Nanobody mutations at the interface with holo-[acyl-carrier-protein] synthase

The target is holo-[acyl-carrier-protein] synthase.

Target sequence: MIIGVGCDIVKISRISDLLKEYGMSFKKKIFTEDEINLGERLDELLQASYYAKRFAAKEAFSKALGTGIGNGLGFLDIEVINNELGAPKINCQKLGNKLAHLSLSDEREFAIAYVIVEKNGYR

Starting nanobody sequence: QLQLVESGGGLVQAGGSLRLSCTASGSTFRMGWFRQGPGKEREFVAYIMWELGRTYYADSVKGRFTISRDNAKNTLYLQMNSLKSEDTAVYYCAAETLYSPGGLSVWGKGTRVTVSS

This is the structural model for those sequences.
């Protein structure tokens, strides 16, 4: 049973500007250490898109839960990880036994994330 | 050292409006408003991510309150419409900086809002 759906879109240049001006100070406010470690291994041209997709993912997830960021759910409570097949997944303790499905995409200027949250164990 | 100064509180009739202001002495990652009613714990009202412009509201104020900023004046606003007696509280401005690892760590002294029937 689907509990909620959320999406978010972010202009990649907004993230790029913050990365350029504030660097690690900005990254540590939104991204986990593991997300930063992976992002820092990417070519500089790819980093803005990488971080923009993760920002959008966390926003979309909070919308799918219906709480939004700031109502007991912070950016650092939410982590985007990759499974064994390389597909992006949400890791969040506050998800409990629910399932979150994540899709990410980007096109030149924009990154988009789409999240569906459903009850675990029901078909 | 970041300092926050609130203003705009006062006495208002139910159904009325007030605008709160908070001026920051420096750059912030996010700024917001919290409130504490008589005999109650401090609660989240709204905040804005300063550079990204993304806004977040408590359910109790959605549709009635609007948070905004004037980047040139380094000033945060809270427009409060359709005020209810339950909105009576001391309203605190709070901020988180990009240069510290903590959460919302800087707080103003607060401005009192009283909503009368």

All structures and binding outcomes here are computed predictions, not measurements.

For binding to the target, the nanobody mutation E96Y is predicted to be harmful. Binder E96 lies against target K29 and forms a salt bridge with it. Tyrosine cannot supply that negative charge, which may explain the loss, but the mutant has no reliable pose from which to read new contacts. The starting design remains the current lead, the design on which each new mutant is built and against which it is judged.

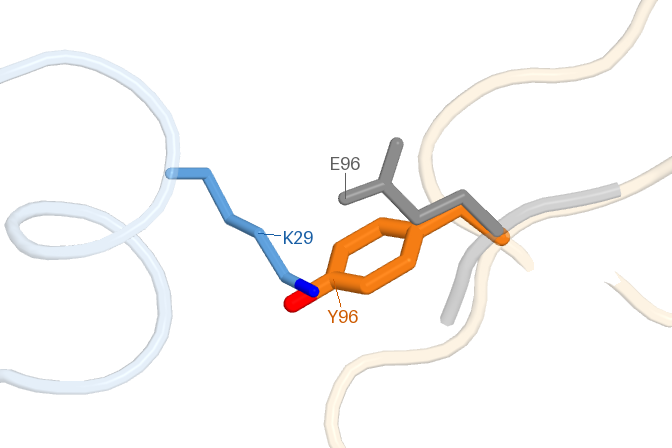
E96Y overlaid on the starting pose, with the old side chain gray, the new one orange and target K29 blue. In every panel, a dashed line is a polar contact in that particular model; only those that persist from model to model count as bonds in the text.

E51D/G102Y gives a worse predicted binder. In the current lead, binder E51 rests on target L18, while binder G102 only grazes target K29. The mutations shorten one side chain and add a bulky ring at the other site. The resulting pose is uncertain, and this pair alone cannot separate their effects.

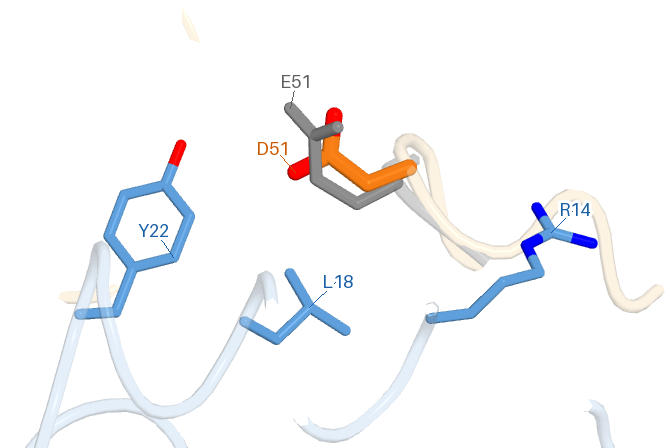
E51D with target R14, L18 and Y22.

The modelled interface after Y56L is plausibly less stable. Binder Y56 hydrogen-bonds to target E59 and fits against both that residue and target I69. The mutant cannot be placed with confidence, but leucine lacks the hydroxyl and the flat ring that probably suit this partly polar spot.

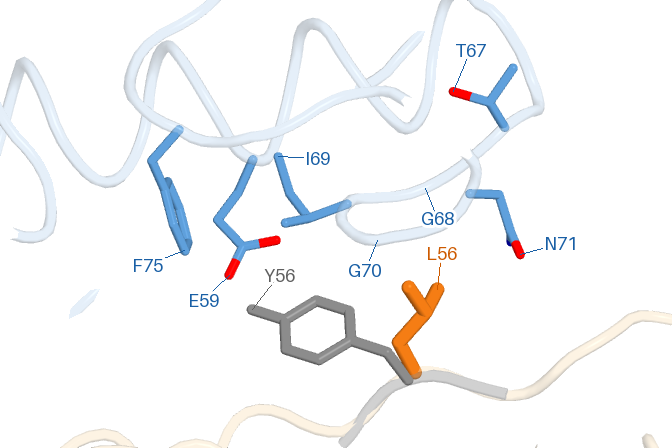
Y56L overlaid on the starting pose, near target E59, I69 and F75.

The R54M/S100E form of the binder is expected to grip the target less tightly. Binder R54 forms salt bridges with target D8 and E59, hydrogen-bonds to the backbone of target I9 and leans on target F55. Binder S100 makes a backbone hydrogen bond with target K29. Losing arginine's charge is a reasonable suspect, although neither mutation is tested alone and the new contacts are uncertain.

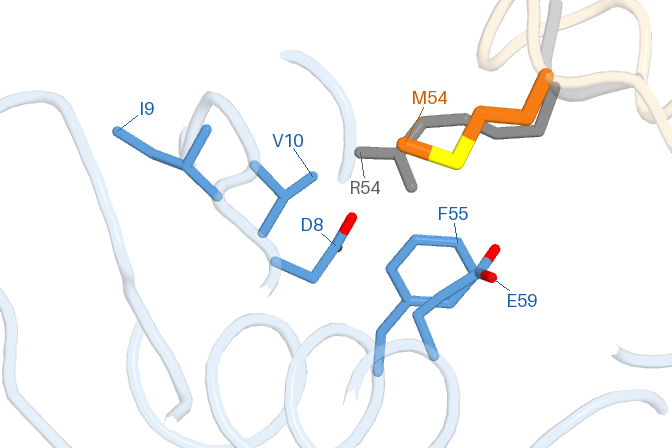
R54M overlaid on the starting pose, among target D8, I9, F55 and E59.

On a quick pass, Y47K seems to hurt predicted binding. The ring of binder Y47 covers G70 in a target loop. No dependable pose emerges with lysine, whose flexible, charged side chain may be a poor substitute for a flat surface against glycine.

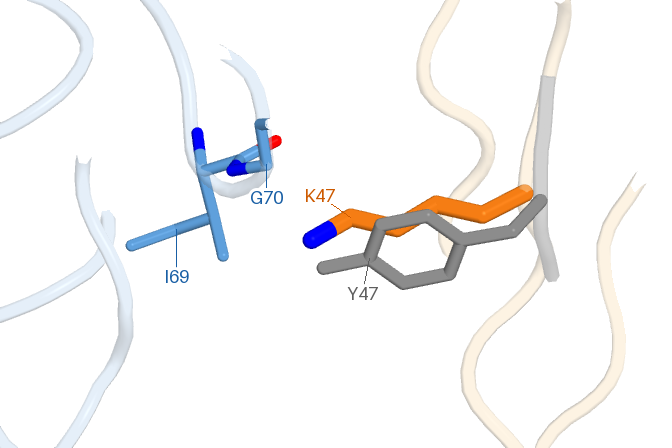
Y47K overlaid on the starting pose, beside target I69 and G70.

For predicted binding, L98T is detrimental. Binder L98 nestles against Y22, S25 and F26 on a helical part of the target. Smaller and more polar, threonine probably covers this aromatic patch less well, though its placement is unresolved.

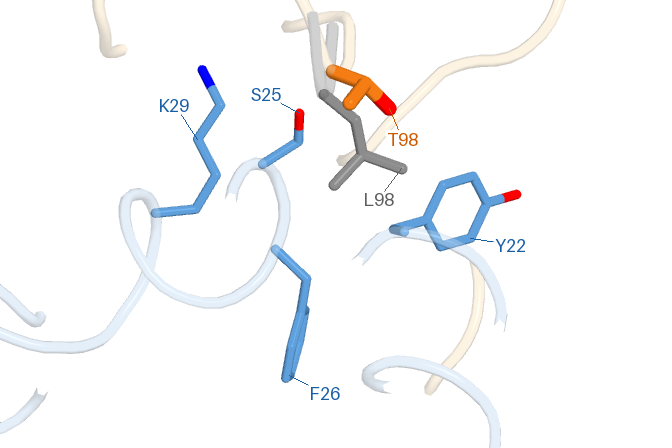
L98T overlaid on the starting pose, facing target Y22, S25 and F26.

E96K makes for a poorer binder in the prediction. The salt bridge from binder E96 to target K29 is no longer possible, and no convincing pose results. Since both tyrosine and lysine fare worse here, the negative charge is likely what matters. The starting design is still the current lead.

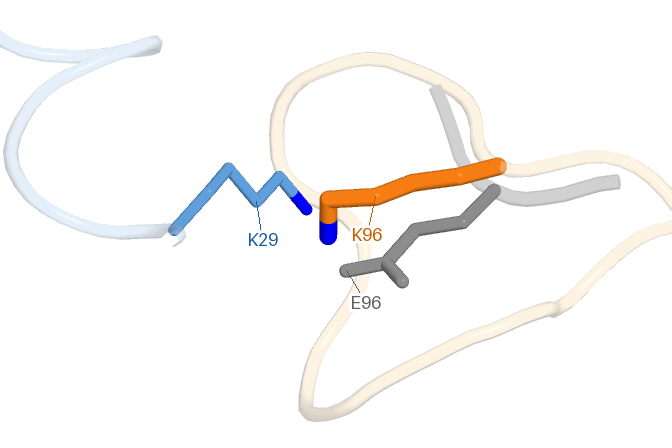
E96K overlaid on the starting pose, next to target K29.

After Y47F, the computed interface is plausibly more stable. Without its hydroxyl, the binder's ring contacts target I69 instead of G70, and binder F44 picks up a contact with target G70. Set beside the lysine result, this suggests that the loop favors a nonpolar aromatic face. Y47F is carried forward.

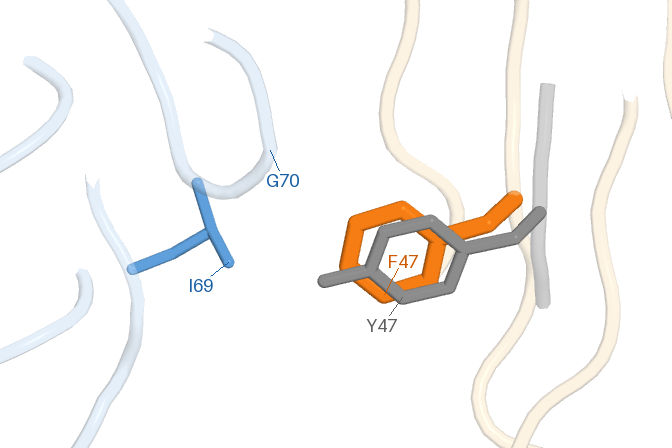
Y47F beside target I69 and G70.

The F47W form is predicted to hold the target more tightly. Where binder F47 touches target I69, tryptophan spans I69 and G70 and hydrogen-bonds to the I69 backbone. Binder F44 gives up its contact with target G70, but the broader ring and its NH donor apparently more than compensate. This mutant becomes the current lead.

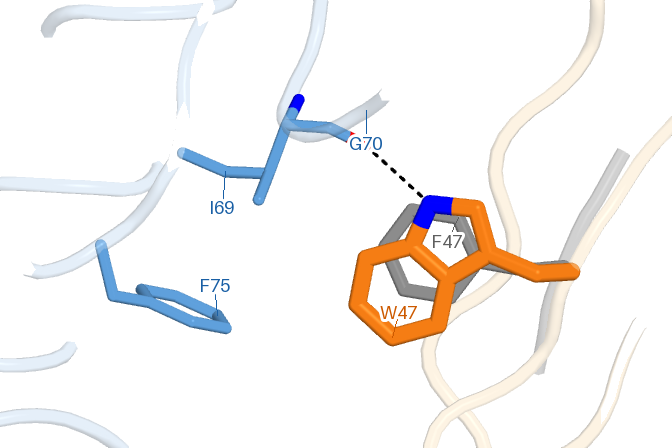
F47W with target I69, G70 and F75.

At a glance, G102P seems binding-neutral in the model. Binder G102 only brushes target K29, whereas proline reaches target L76. The new nonpolar contact brings no clear benefit, so the current lead keeps its glycine.

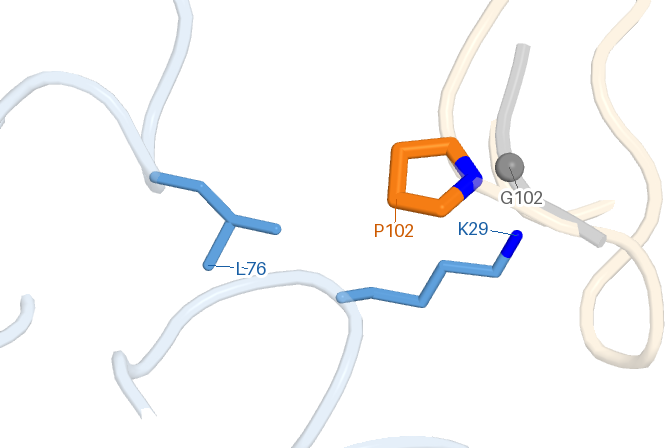
G102P with target K29 and L76.

For binding to the target, M49L is predicted to be very harmful. Binder M49 sits against target F55 and F75, and so does leucine, so the contacts do not explain the drop. Perhaps unbranched, flexible methionine fits these rings in a way that leucine cannot. M49 stays.

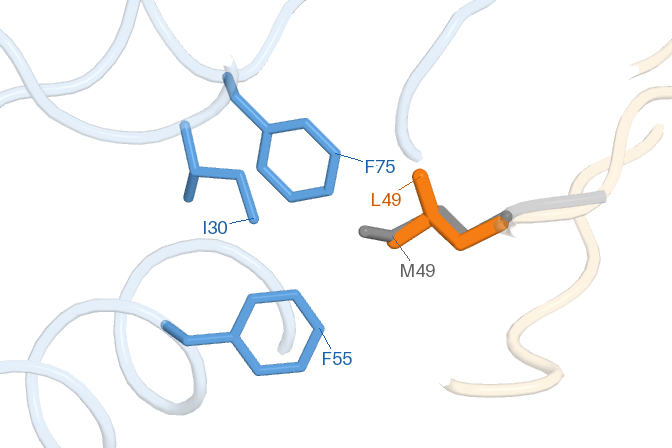
M49L among target I30, F55 and F75.

Y56M/L98V yields a far worse predicted binder, with no trustworthy pose. In the current lead, binder Y56 hydrogen-bonds to target E59 and touches target G68 and I69, while binder L98 covers target Y22, S25 and F26. Methionine lacks the hydroxyl and valine has less reach. Both could contribute, as Y56L and L98T suggest, and neither is kept.

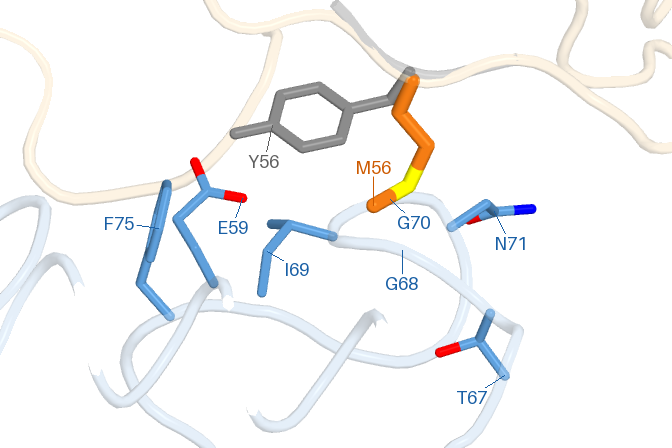
Y56M overlaid on the earlier design's pose, near target E59, G68 and I69.

With G102Y alone, the modelled interface is plausibly less stable. Like glycine, the tyrosine scarcely meets target K29, and binder L98 now loses contact with target S25. The added bulk may disturb the binder's loop while offering nothing in return. The current lead is unchanged.

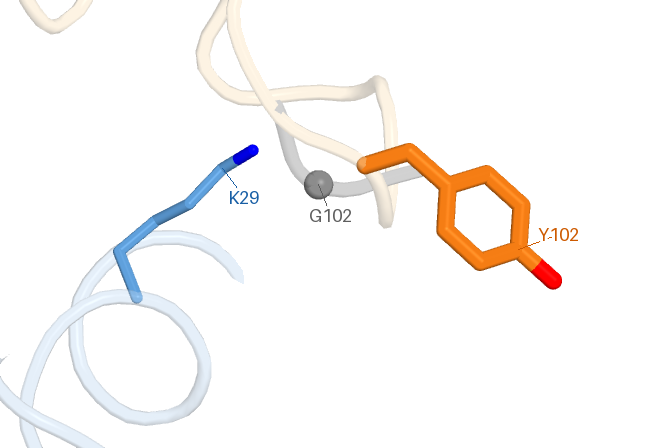
G102Y near target K29.

The L98W/G102P form is expected to grip the target more firmly. Binder W98 retains leucine's contacts with target Y22 and F26 and trades target S25 for L18. Binder P102 settles against target L76, replacing glycine's faint touch on target K29. Because G102P alone makes little difference, the large ring on this hydrophobic patch probably drives the gain, though it may need the proline's help. Both mutations join the current lead.

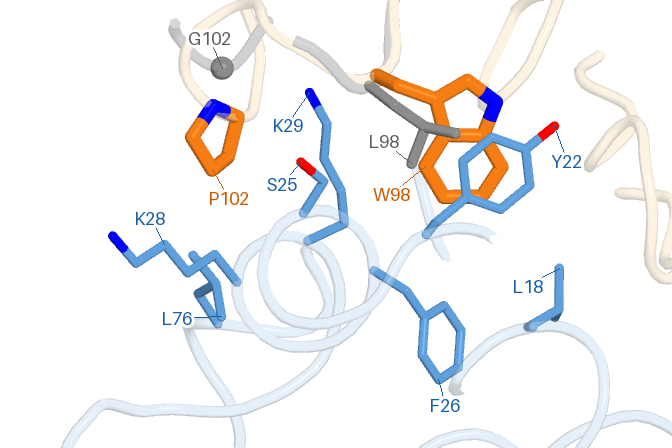
L98W/G102P with target L18, Y22, S25, F26, K29 and L76.

On a first look, F29D seems to hurt predicted binding badly. Binder F29 lies against target K29 and I30, whereas aspartate instead touches and hydrogen-bonds to target Y22. The pose shifts, and packing is lost between binder L52 and target R14 and between binder E96 and target K29. The phenyl ring may therefore help seat the whole nanobody, and it is retained.

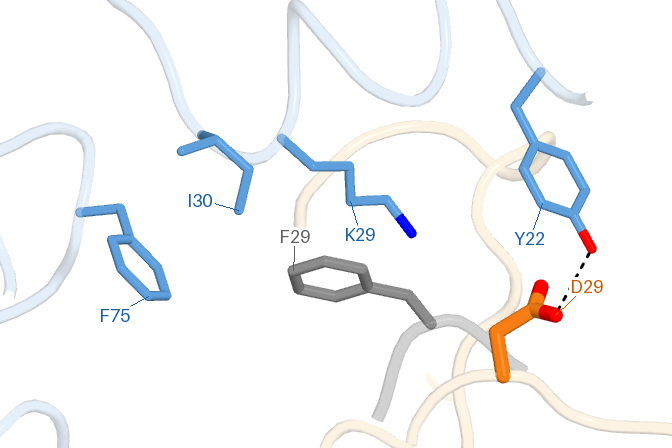
F29D with target Y22, K29, I30 and F75.

For predicted binding, T97D/W98K is severely harmful. Binder D97 preserves threonine's backbone hydrogen bond with target K29. Binder K98 still touches target Y22, adding a hydrogen bond to it and a backbone hydrogen bond with target S25, but loses tryptophan's contacts with target L18 and F26. New packing of binder Y99 on target Y22 and binder P102 on target K29 does not rescue the mutant. Uncovering the hydrophobic patch is a plausible cause, but the aspartate may share the blame.

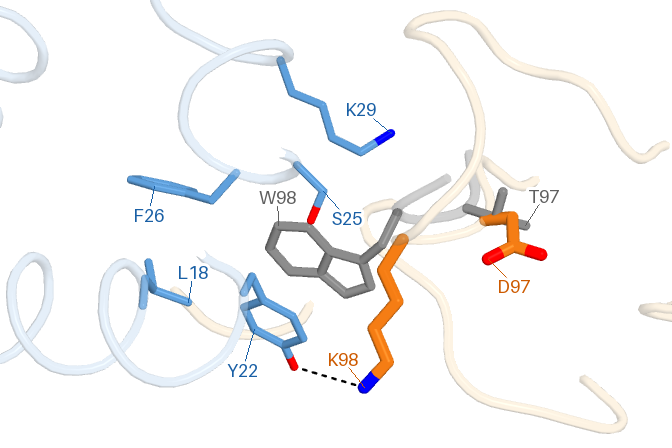
T97D/W98K with target L18, Y22, S25, F26 and K29.

The best design overall carries Y47W/L98W/G102P. It is predicted to bind far better than the start, with moderate confidence in its modelled interface.

Final nanobody sequence: QLQLVESGGGLVQAGGSLRLSCTASGSTFRMGWFRQGPGKEREFVAWIMWELGRTYYADSVKGRFTISRDNAKNTLYLQMNSLKSEDTAVYYCAAETWYSPPGLSVWGKGTRVTVSS

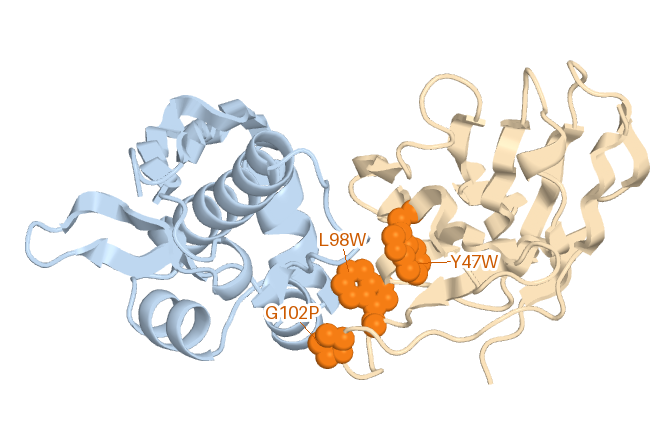
The whole final complex, with the target pale blue, the binder pale orange and side chains that differ from the start as orange spheres.

Against this target, the predictions favor broad aromatic side chains at binder positions 47 and 98. W47 lies on the target loop at G70, although its hydrogen bond and packing with target I69 are absent from the final model and should not be relied on. W98, accompanied by P102, covers target L18, Y22 and F26. The predictions also favor keeping binder F29 against target K29 and I30, and binder M49 against target F55 and F75.

The preferred polar groups are an acid at binder position 96 for target K29, a tyrosine at 56 for target E59 and, less certainly, an arginine at 54 for target D8 and E59. The binder changes to avoid are aspartate at 29, lysine at 47, leucine at 49 or 56, loss of the acid at 96, tyrosine at 102, and a small polar or, probably, charged residue at 98.